Q: A tyrosine in a loop is the only aromatic residue at this otherwise mostly helical site on the flagellar protein FliT from Pontibacillus.

The target sequence is MSQVQKLHEVTSQLYELIQEEPKTEDREEIIEKVNDLLDKREVLLQDIQGPYSEEEKQLGKEIVHMDQYVQERTNALMKQVKMDIARTKKQKSSNQKYTNPYQNVSNYDGMFMDQKK

The starting minibinder is PSPSSPRDEAAIEELEELLEEGRDEEALDLASEIFRRAWEDDNPGAIRAAMAAMSRILRRFLSRLR

Predicted structure:
């Protein structure tokens, strides 16, 4: 398994781990699991070398997509915790301007990524 | 060959500044763009820097959740 494939696998595990919104009581367990996955990813990054094959570039695009989702979920969790601390019990306290997830999805050109012309 | 190096270097410096300033949401946006571009540019340094920034932001978030 190449280093890029391993990077994709670790990112996939992050993606799956973060999909569910944790209860407050589960927060520590999820934090620990995320930290473990980030440690593994950090080690893999030390050995990433190019140039990249077409398959590796495809995996890279998938990694970006999954990581974007992971970032959005963790950002949402942070805002949820901030609301709990601020005791803002009203309906919704604010608008989410940073959640523009589809900006990176508009890159459909990836469908032709093994083209060289 | 020039398109990958100078733009990525400048963007990585900007990313580091955003991280030092605690502007994590802006850093995430920039890191995602750098990461995507770096694969097309065959730029492992940019891939590494962008993903390290993403991980660093997650770690800071996790530390605040405890």
């Amino acid at each position: 398994m190449s280093q890029v494939q391993k990077l994709h696998e670790v990112t996939s595990q992050l993606y799956e781990l973060i999909q569910e919104e944790p209860k407050t009581e589960d927060r520590e367990e999820i934090i620990e699991k995320v930290n473990d996955l980030l440690d593994k990813r950090e080690v893999l990054l030390q050995d990433i070398q190019g140039p990249y094959s077409e398959e590796e570039k495809q995996l890279g695009k998938e990694i970006v997509h999954m990581d974007q989702y992971v970032q959005e979920r963790t950002n949402a969790l942070m805002k949820q915790v901030k609301m709990d601390i601020a005791r803002t019990k009203k309906q919704k306290s604010s608008n989410q301007k940073y959640t523009n997830p589809y900006q990176n999805v508009s890159n459909y050109d990836g469908m032709f990524m093994d083209q060289k012309k | 060959p020039s398109p990958s190096s100078p733009r990525d270097e400048a963007a990585i410096e900007e990313l580091e500044e955003l991280l030092e300033e605690g502007r994590d949401e802006e850093a995430l946006d920039l890191a995602s763009e750098i990461f995507r571009r770096a694969w097309e540019d065959d730029n492992p340094g940019a891939i590494r820097a962008a993903m390290a920034a993403m991980s660093r932001i997650l770690r800071r978030f996790l530390s605040r959740l405890r």

How should I read what follows?

A: All structures and effects on binding are computed, and none has been tested experimentally. The changed residues are the binder's, and the partners they touch are the target's.

Q: Leu28 rests against Gln71, and Arg48 against Leu45. Is Leu28His/Arg48Asn bad news for binding?

A: No, the prediction is neutral. His28 hydrogen-bonds to Asp67 and touches Gln68 and Gln71, while Asn48 only grazes Leu45 and Gln46. Gain and loss may cancel. The starting design remains the current lead.

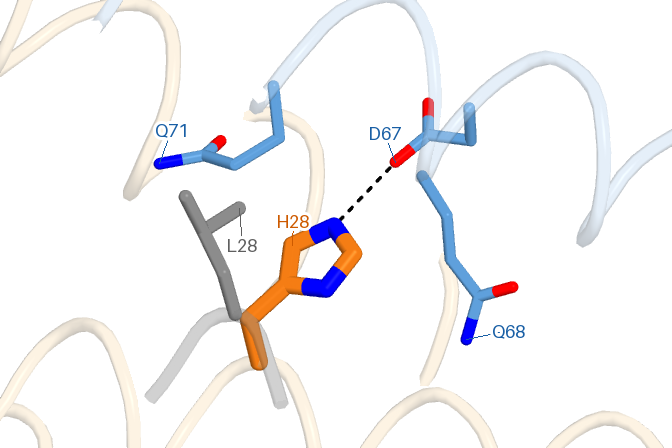
Leu28His near Asp67, Gln68 and Gln71, with the old side chain gray, the new one orange and target residues blue. Throughout, dashed lines are the polar contacts of just the one model drawn; only those that persist from model to model count as bonds in the text.

Q: Glu33 has no steady partner, and Pro44 lies against Ile48. Does Glu33Met/Pro44Leu leave binding better or worse?

A: Worse, as modelled. Met33 finds no partner either, and Leu44 still meets Ile48. Despite added contacts elsewhere, the binder's Asp42 loses Pro51 and its hydrogen bond to the backbone of Tyr52, that loop tyrosine. Proline may help shape the binder's turn.

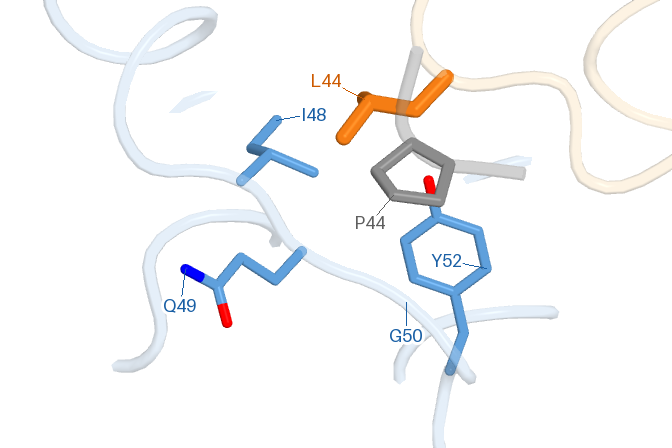
Pro44Leu beside Ile48 and Tyr52.

Q: Arg36 touches Val64, and Leu65 touches Arg27, Ile31, Leu77 and Val81. Say whether Arg36Leu/Leu65Gly raises binding.

A: It does in the prediction, and this mutant becomes the current lead. Leu36 sits against Lys61 and Val64, and Gly65 makes a backbone hydrogen bond to Arg27. Removing a positive charge beside Lys61 may help, but neither change is tested alone.

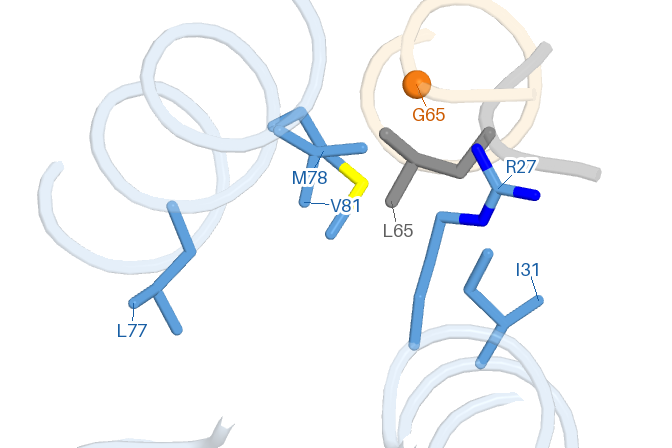
Leu65Gly among Arg27, Ile31, Leu77 and Val81.

Q: Asp42, in the binder's loop, touches Pro51 and bonds to the Tyr52 backbone. Should I expect Asp42Ala to boost binding?

A: No, expect a decline. Alanine touches both residues but loses the hydrogen bond. The binder's Trp39 gains contacts, apparently too little to replace that anchor.

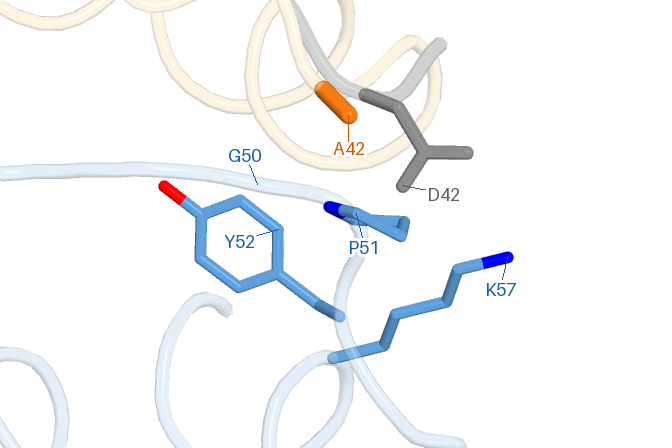
Asp42Ala beside Pro51, Tyr52 and Lys57.

Q: Ala52 just brushes Leu45. Is Ala52Ser affinity-enhancing, affinity-reducing or affinity-neutral?

A: Affinity-neutral by prediction, so the current lead stands. Serine hydrogen-bonds to Glu42, but a bond at the interface's edge may only replace one to water.

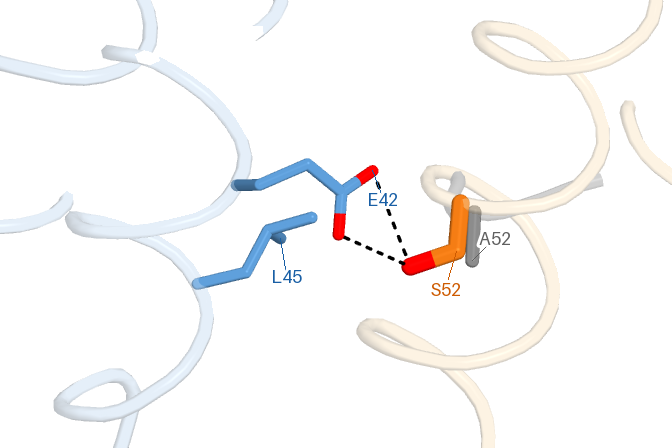
Ala52Ser near Glu42 and Leu45.

Q: Leu58 nestles among Val34, Leu38, Val70, Gln71 and Thr74, and Gly65 bonds to Arg27. Is Leu58Ala/Gly65Ala bad news?

A: Yes, modelled binding suffers. Ala58 has only a backbone hydrogen bond to Gln71, and Ala65 trades Arg27 for Leu77. Emptying a largely hydrophobic pocket is a likely cost, though either change could contribute.

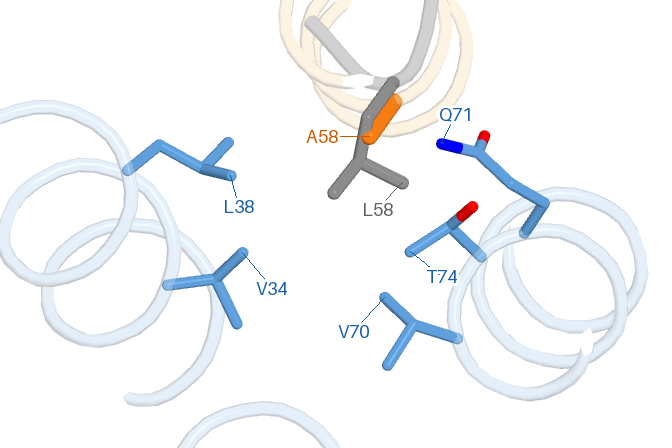
Leu58Ala among Val34, Leu38, Val70, Gln71 and Thr74.

Q: Asp42 holds the target's loop, and Met51 lies against Leu7, Arg41 and Leu45. Is Asp42Leu/Met51Leu better or worse than the current lead?

A: Far worse, the prediction says. Leu51 keeps the same partners, but Leu42 merely touches Tyr52, and the binder's Phe35 and Leu36 each lose a contact. The missing loop hydrogen bond is again a suspect.

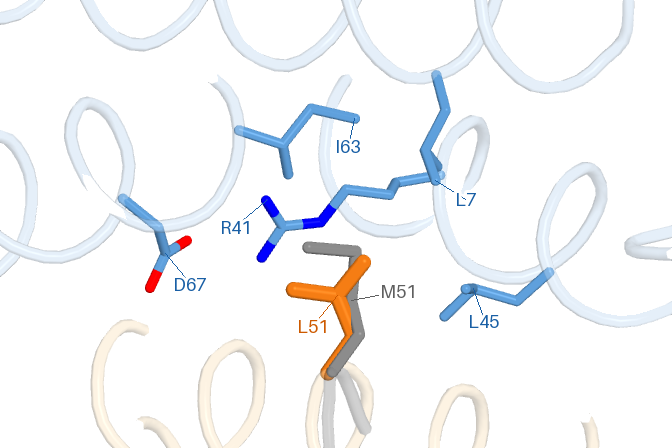
Met51Leu near Leu7, Arg41 and Leu45.

Q: Asp42 and Gly65 bond to Tyr52 and Arg27, respectively. Does Asp42Ser/Gly65Gln raise binding?

A: It doesn't; it lowers predicted binding sharply. Ser42 hardly reaches Pro51 and Lys57, and Gln65 only skims Arg27, Ile31 and Val81. Both hydrogen bonds vanish, plausibly loosening both ends of the interface.

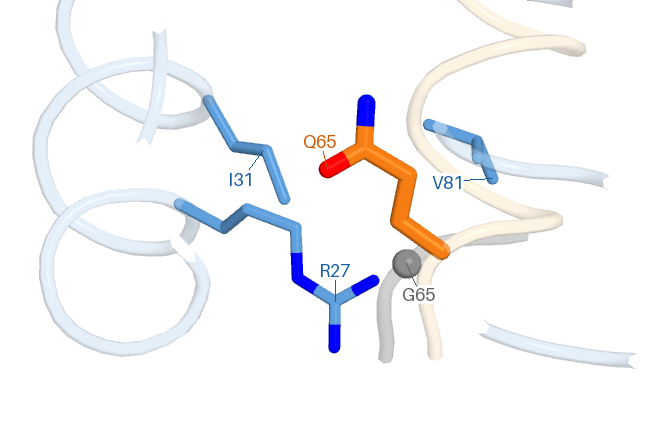
Gly65Gln near Arg27, Ile31 and Val81, with the old binder laid onto the new pose.

Q: Ser55 hydrogen-bonds to Arg41, and Leu58 fills its pocket. Should I expect a boost from Ser55Asp/Leu58Gln?

A: No, a decline is predicted. Asp55 forms a salt bridge with Arg41 but sits near the negative Glu42 and Asp67. Gln58 bonds to Gln71 and Thr74 while losing Val34 and Val70. Repulsion and poorer hydrophobic packing may outweigh the new bonds.

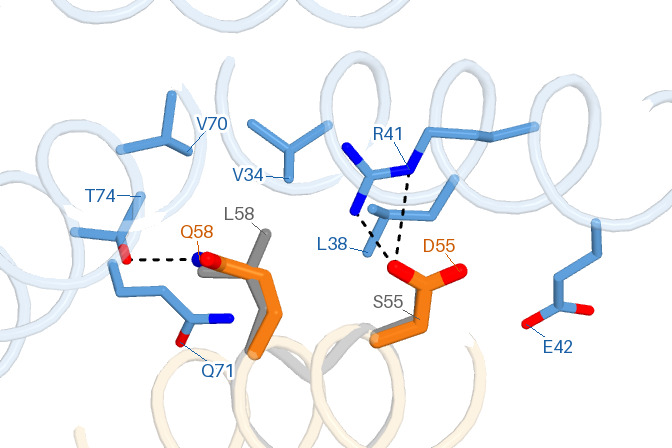
Ser55Asp/Leu58Gln with Leu38, Arg41, Glu42, Gln71 and Thr74.

Q: Back to Ala52, at the fringe of Leu45. How would you categorise Ala52Ile?

A: As affinity-neutral in the model. Isoleucine only brushes Glu42 and Leu45, so this position probably has little surface to bury.

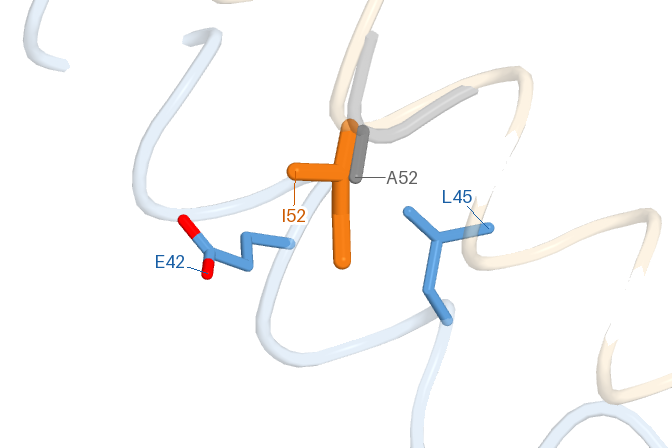
Ala52Ile near Glu42 and Leu45.

Q: Met54 touches Asp67 and makes a backbone bond to Gln71, next to Leu58's pocket. Is Met54Gln/Leu58His bad news?

A: Yes, computed binding suffers badly. Gln54 hydrogen-bonds to Asp67 but loses Gln71, and His58 loses Val34 and Thr74. The binder's Arg59 and Gly65 also lose hydrogen bonds. Two polar replacements probably fit this stretch poorly.

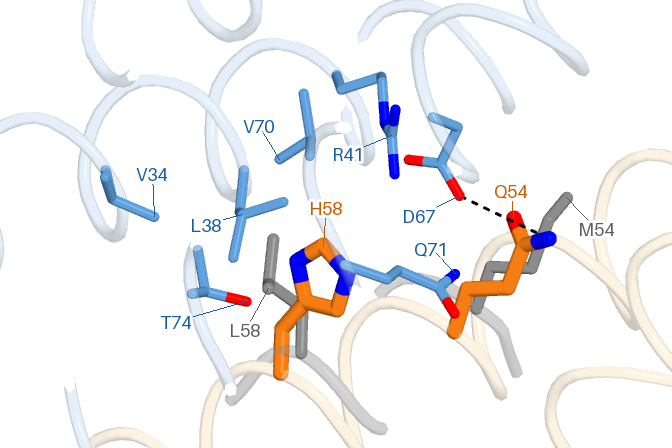
Met54Gln/Leu58His with Leu38, Asp67, Val70 and Gln71.

Q: Phe61 now leans on Gln71 and Asn75. Tell me whether Phe61Lys leaves binding better or worse.

A: Better, as predicted, and it joins the current lead. Lysine hydrogen-bonds to Asn75 and to both the side chain and backbone of Gln71, while lying against Thr74. This polar patch seems to suit a flexible donor more than an aromatic ring.

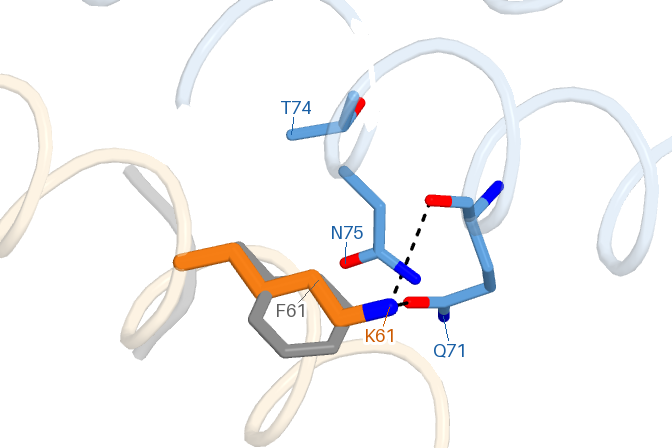
Phe61Lys beside Gln71, Thr74 and Asn75.

Q: Arg64 scarcely touches Lys82. Say whether Arg64Ser raises binding.

A: It doesn't; modelled binding is flat, so the change is dropped. Serine is just as marginal there, and the binder's Arg66 loses Ile31. Position 64 appears peripheral.

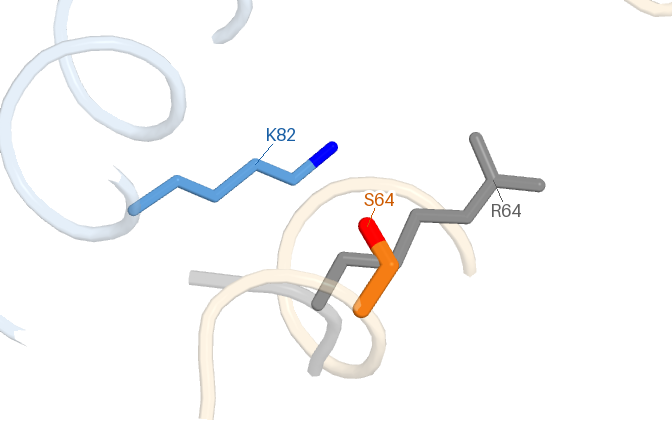
Arg64Ser near Lys82.

Q: Phe35 covers Gly60, Ile63 and Val64, and Arg48 lies along Leu45 and Gln46. Should I expect Phe35Tyr/Arg48His to help?

A: No, expect weaker binding. Tyr35 bonds to Asp67 and keeps Val64 but leaves Gly60 and Ile63. His48 bonds to Glu42 and keeps Leu45. The hydroxyl may pull the ring off its hydrophobic seat, although the two effects cannot be separated.

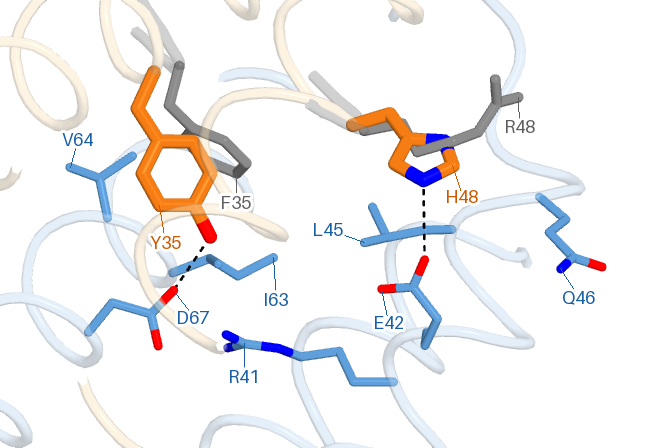
Phe35Tyr/Arg48His with Glu42, Leu45, Ile63, Val64 and Asp67.

Q: Glu40 forms a salt bridge with Lys57. Is Glu40Val affinity-enhancing, affinity-reducing or affinity-neutral?

A: Affinity-neutral, as computed, and not kept. Valine hardly meets Lys57, which suggests the salt bridge contributes little.

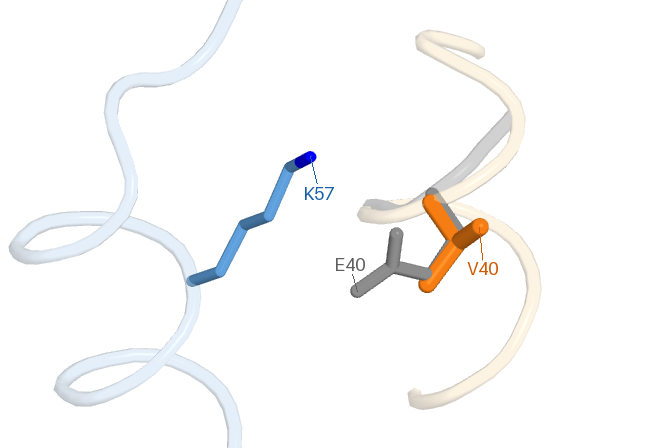
Glu40Val near Lys57.

Q: Met51 now touches Leu7, Arg41, Leu45 and Ile63. Is Met51Ala bad news?

A: No, the prediction is neutral, and the current lead stays. Alanine retains only Leu45. The contacts don't explain why so much packing is dispensable.

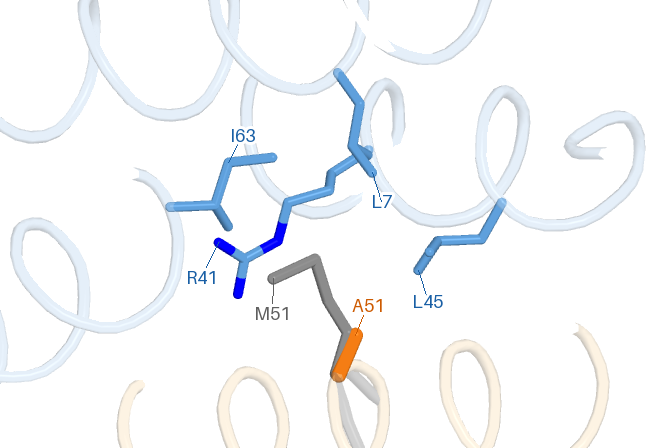
Met51Ala among Leu7, Arg41, Leu45 and Ile63.

Q: Which design comes out best?

A: The one carrying Arg36Leu/Phe61Lys/Leu65Gly, predicted to bind far better than the start, with a confidently modelled interface.

Its sequence is PSPSSPRDEAAIEELEELLEEGRDEEALDLASEIFLRAWEDDNPGAIRAAMAAMSRILRRKLSRGR

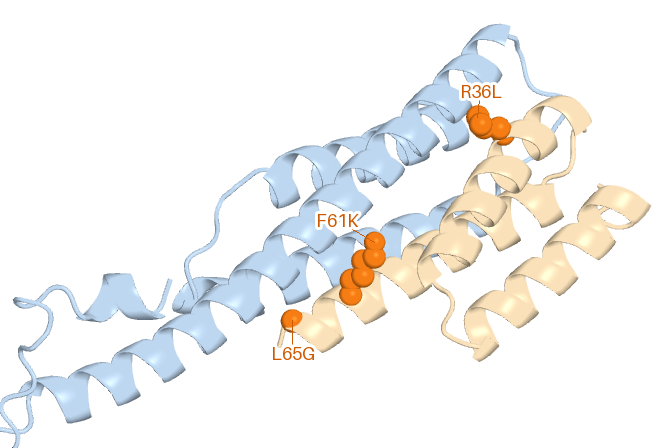
The final complex, with the target pale blue, the binder pale orange and side chains that differ from the start as orange spheres.

Q: What does this target want from a binder?

A: The predictions favor aspartate at binder position 42, bonded to the Tyr52 backbone, and lysine at 61, bonded to Gln71 and Asn75. From paired changes, they more tentatively favor leucine in the pocket at 58, phenylalanine at 35, proline at 44, and leucine at 36 together with glycine at 65. The binder's Trp39, Arg59 and Leu62 also line the interface but are never varied.

Positions 40, 52 and 64 tolerate the changes tried, and 51 tolerates alanine. The predictions argue against losing the loop hydrogen bond, shrinking Leu58 or making it polar, and probably against an acid at 55. Extra hydrogen bonds seem a poor trade when they cost hydrophobic packing.